Tuning a nanobody against a succinylglutamate desuccinylase/aspartoacylase domain protein

A site built from helices and loops, with leucines and aromatic rings lying among histidines and charged groups, poses a mixed chemical problem: a binder has to cover the greasy parts without leaving polar atoms buried and unpaired. The site here belongs to a succinylglutamate desuccinylase/aspartoacylase catalytic domain-containing protein from the Parcubacteria group, and the binder is a nanobody.

Target sequence, possibly one domain of the protein: MMLILFYNICKYYMLPHIQTAPNPRILLVSGIHGDECEVIDFVKEAVQHYSVELQPLLYIPELSPSAVRQKTRLNSEGKDMNRCFFSDTDVFEVLEAQKVLLPHHFQLAVSFHEDPSQDQFYLYDTGVSHEIPSVQHFLNYLCEIGVSLWSGIDDDNDPFLGYEVVNGRASVPPGRLSRERNKGIFEIWLINTLIAEHVLTLEIPGKAPLKIKRAIVDAFFRLVISNA

Starting nanobody: QVQLQESGGGLVQAGGSLRLSCAASGSISSYLKMGWYRQAPGKLRELVAAIYSSGSILYADSVKGRFTISRDNAKNTVYLQMNSLKAEDTAVYYCNAIAAEGGDYVPYWGQGTQVTVSS

All structures and outcomes here are computed by a prediction model, and none is measured. Numbering is sequential along each chain and follows no antibody scheme.

1. The first design makes Y105M in CDR3, where the tyrosine lies against target S87, W189, N192 and T193. It is predicted to bind far worse than the start. The model cannot place it with confidence, so there are no new contacts to read. A thin, flexible methionine may be a poor substitute for a broad ring here. Y105 stays.

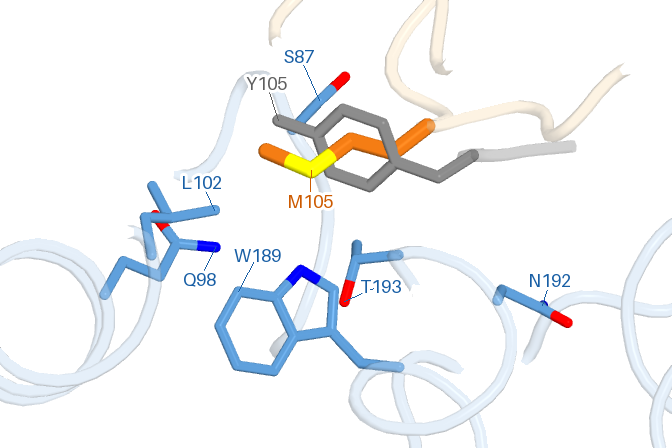
Y105M, with the old side chain in gray, the new one in orange, and target residues including S87, W189, N192 and T193 in blue. These views use one predicted model apiece and draw its polar contacts as dashes; only those that persist from model to model count as bonds in the text.

2. I98V shortens a CDR3 residue that rests on target T193 and L194. This is expected to help, and it becomes the best design so far. Valine keeps both contacts, while binder K33 and P107 now pack against target L194 and binder L58 meets target H105. Binder D61 loses target N23. Removing one carbon may let the neighbors settle closer around L194.

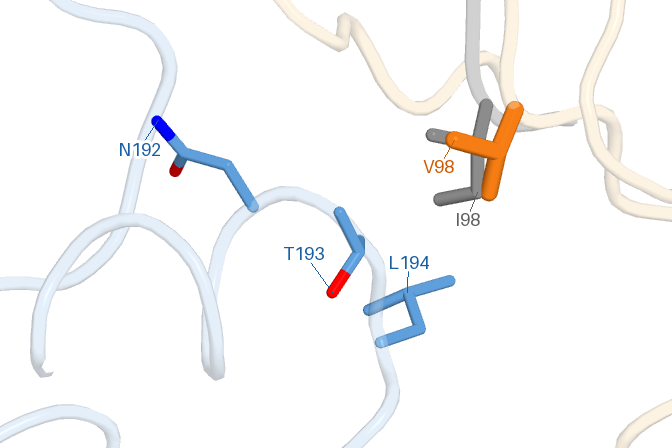
I98V beside target N192, T193 and L194.

3. V98Q/G103V changes that same valine and a CDR3 glycine whose backbone hydrogen-bonds to target S87. The pair is much less likely to bind, by the model, and is dropped. No reliable pose emerges. A polar amide beside target L194 could be costly, as could a branched residue in place of glycine, but the two effects cannot be separated.

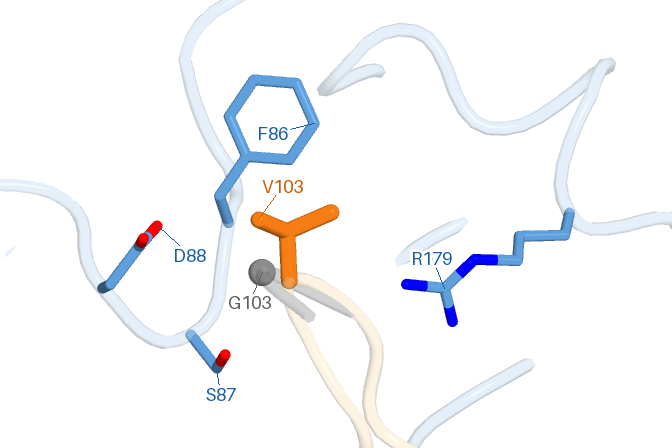
G103V with target F86, S87, D88 and R179.

4. L58H replaces a CDR2 leucine that touches target H105. The result is a far poorer predicted binder, so L58 stays. The histidine hydrogen-bonds to the backbone of target P103 and binder D61 regains its bond to target N23, but framework Y37 loses target L194. The added hydrogen bonds apparently do not repay the lost nonpolar packing.

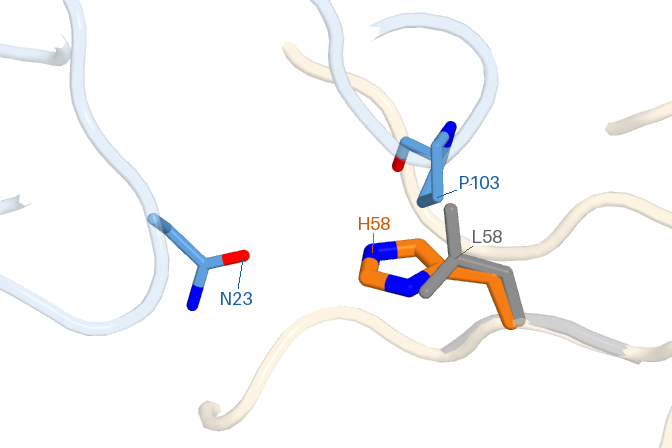
L58H near target N23 and P103, with the old binder laid onto the new pose.

5. G102A/G103K alters two CDR3 glycines, the first without a stable contact and the second bonded through its backbone to target S87. Predicted binding is about the same, and neither mutation is kept. K103 preserves those bonds, packs against target F86 and forms a salt bridge with target D88, while the A102 backbone also bonds to S87. The cost of desolvating and ordering a lysine may cancel these gains.

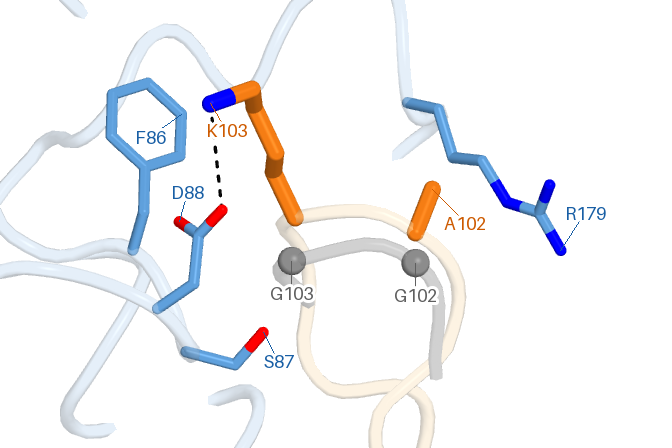
G102A/G103K with target F86, S87, D88 and R179.

6. K33L/G103Y changes the glycine at target S87 along with a CDR1 lysine, which hydrogen-bonds to the backbone of target T193 and L194 and leans on L194. This design is far inferior by the score and is set aside. L33 only grazes T193. Y103 lies against target F86 and D88 but keeps just one of the two bonds to S87. Since position 103 has tolerated a long side chain, the lost lysine bonds are the likelier cause, though the tyrosine may contribute.

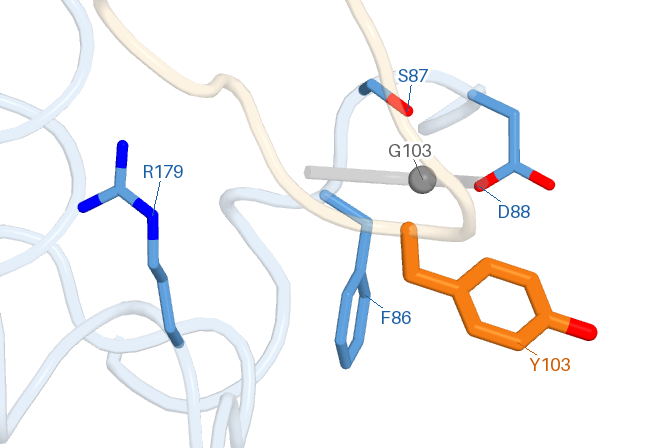
G103Y with target F86, S87, D88 and R179.

7. G102Q/D104L replaces the CDR3 glycine that lacks a stable partner and an aspartate that just brushes target S87 and N182. It is predicted to bind better, and both mutations join I98V. L104 packs against target F86 and N182, while Q102 has no lasting contact. The backbone of binder Y105 gains a hydrogen bond to target N192, and binder D61 bonds to target N23. Leucine plausibly suits the phenyl ring of F86 better than a carboxylate does, although neither mutation is tested alone.

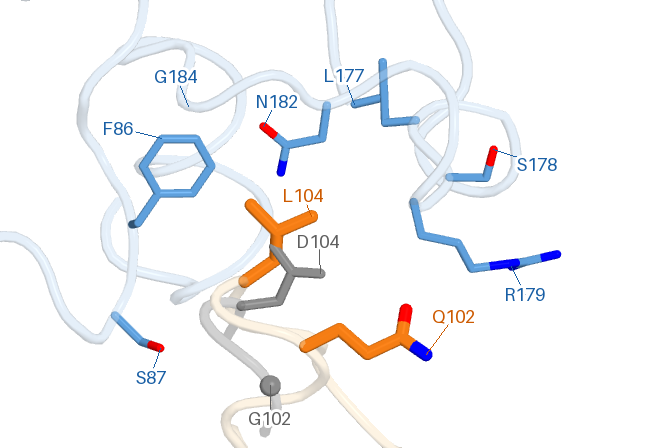
G102Q/D104L among target residues including F86, S87, R179 and N182.

8. In Y52I/V106Y, the old CDR2 tyrosine packs against target L102 and bonds to its backbone, while the CDR3 valine hardly reaches target N192. The pair is superior by the score and is carried forward. I52 gives up the hydrogen bond but covers target L102 and P103, and binder L58 also reaches P103. Y106 lies against target R179, which gains a salt bridge from binder E101. Binder Y105 loses target W189, and D61 loses its bond to target N23. The gain could come from the aliphatic fit in CDR2, the ring against arginine, or both.

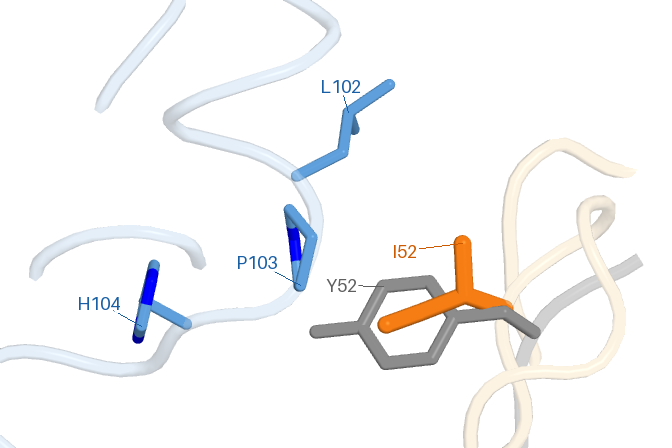
Y52I beside target L102, P103 and H104.

9. K33F/Y106Q replaces the lysine bonded to target T193 and L194 and the tyrosine on target R179. It is expected to hurt badly and is not kept. The model finds no trustworthy arrangement for the complex. Phenylalanine cannot donate the lysine's hydrogen bonds and glutamine has no aromatic face, so either could be responsible.

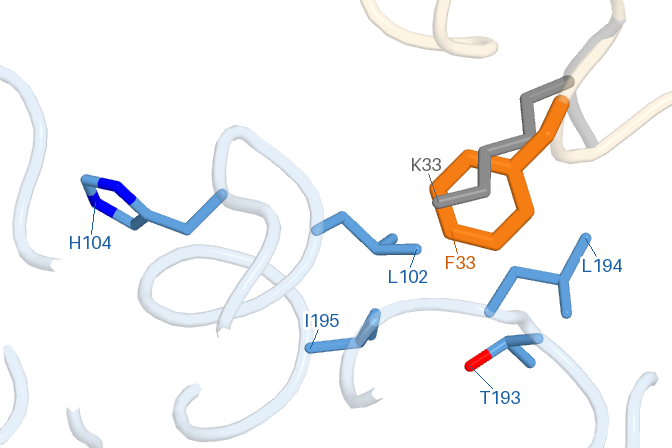
K33F laid onto the earlier design's pose, near target L102, H104, T193, L194 and I195.

10. K33N/I52L puts a shorter polar residue in place of that lysine and moves the branch of the isoleucine on target L102 and P103. This is a poorer predicted binder, and the best design so far stands. N33 makes only glancing contact with target T193, as does L52 with L102 and P103. Asparagine is probably too short to bond to the target backbone, though this design alone cannot divide the blame.

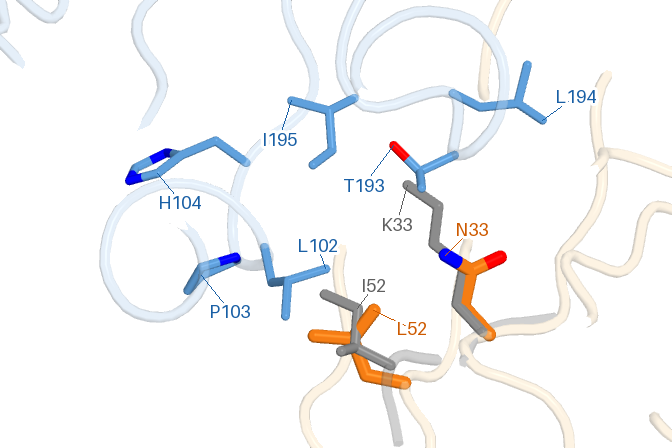
K33N/I52L with target residues including L102, P103, T193 and L194.

11. K33P/Y106F again changes the lysine at target T193 and L194, and removes the hydroxyl from the ring on target R179. It is predicted to bind far worse and is discarded. P33 scarcely meets T193, the pose shifts, and framework Y37 loses target H105 and L194, though some contacts form elsewhere. F106 still packs against R179 and adds target S178, so suspicion falls on proline, which donates no hydrogen bond and constrains the backbone.

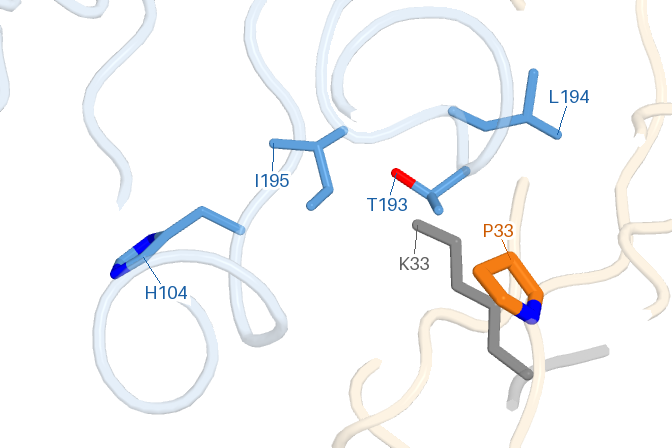
K33P with target H104, T193, L194 and I195.

12. I52L now comes alone, at the CDR2 position covering target L102 and P103. It is about equal by the score, and I52 stays. Leucine holds L102 but loses P103. This tolerance suggests that K33N accounts for most of the loss in design 10.

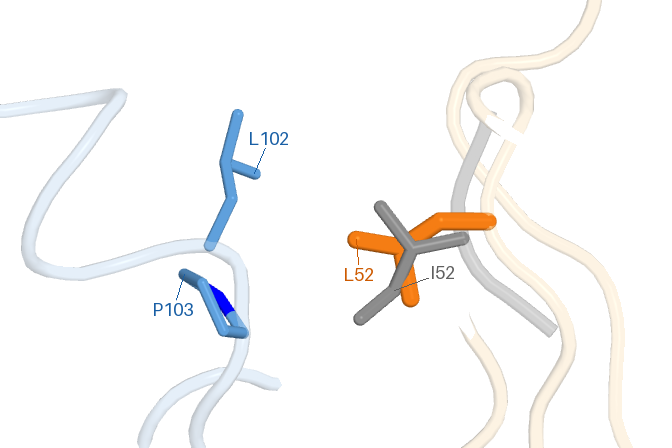
I52L beside target L102 and P103.

13. Y31F removes the hydroxyl from a CDR1 tyrosine with no persistent target contact. The design is about as likely to bind, by the model, and is not adopted. F31 also stays clear of the target, which probably explains the neutral result, although binder D61 regains its bond to target N23.

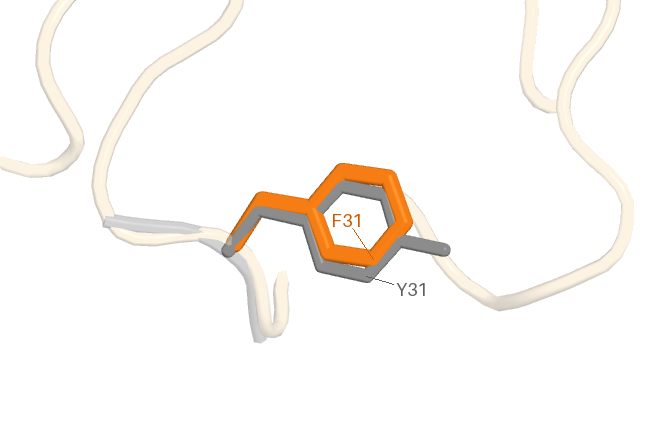
Y31F, with no target residue close enough to be drawn.

14. Q102S/Y105D changes two CDR3 residues. In the best design so far, Q102 hydrogen-bonds to target R179, while Y105 rests on target S87 and T193 and bonds through its backbone to target N192. The pair is predicted to bind worse and is dropped. S102 has no stable partner. D105 hydrogen-bonds to target S87 and W189, but binder G103 loses both bonds to S87 and binder I52 loses target P103. Aspartate may compete for S87 and be costly to bury, and losing the R179 bond may matter too.

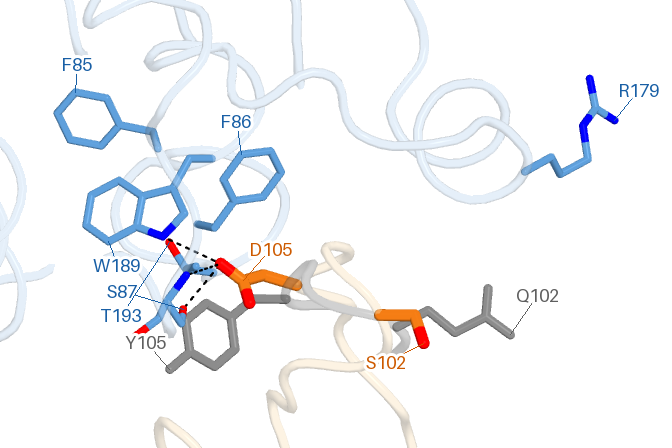
Q102S/Y105D with target residues including S87, R179, W189 and T193.

The best design overall is design 8, carrying Y52I/I98V/G102Q/D104L/V106Y. It is a far better predicted binder than the start, and the model is confident in its interface.

Final sequence: QVQLQESGGGLVQAGGSLRLSCAASGSISSYLKMGWYRQAPGKLRELVAAIISSGSILYADSVKGRFTISRDNAKNTVYLQMNSLKAEDTAVYYCNAVAAEQGLYYPYWGQGTQVTVSS

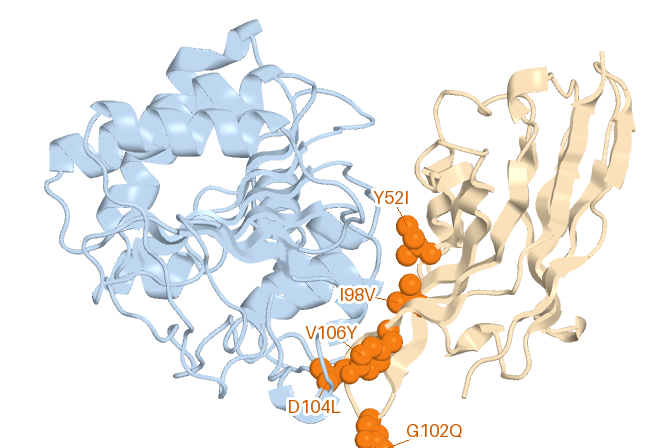
The whole final complex, with the target in pale blue, the binder in pale orange and the side chains that differ from the start as orange spheres.

The predictions favor a binder that surrounds target T193 and L194. That means lysine at binder position 33 to reach their backbone and a compact valine at 98, with Y37, P107 and W109 packed around L194. In CDR2, they favor aliphatic side chains facing target L102 to H104: isoleucine or leucine at 52, and leucine at 58.

In CDR3, the favored design keeps Y105 and the backbone bonds from position 103 to target S87. It also sets a leucine at 104 against target F86 and an aromatic ring at 106 against target R179, supported by binder E101 and Q102, though the mutations behind these contacts come only in pairs.

By the model, methionine at 105 and histidine at 58 are best avoided. So, on the less direct evidence of paired mutations, are replacing K33, glutamine at 98 and aspartate at 105. Extra hydrogen bonds or a salt bridge do not by themselves improve predicted binding here, especially when existing packing is lost.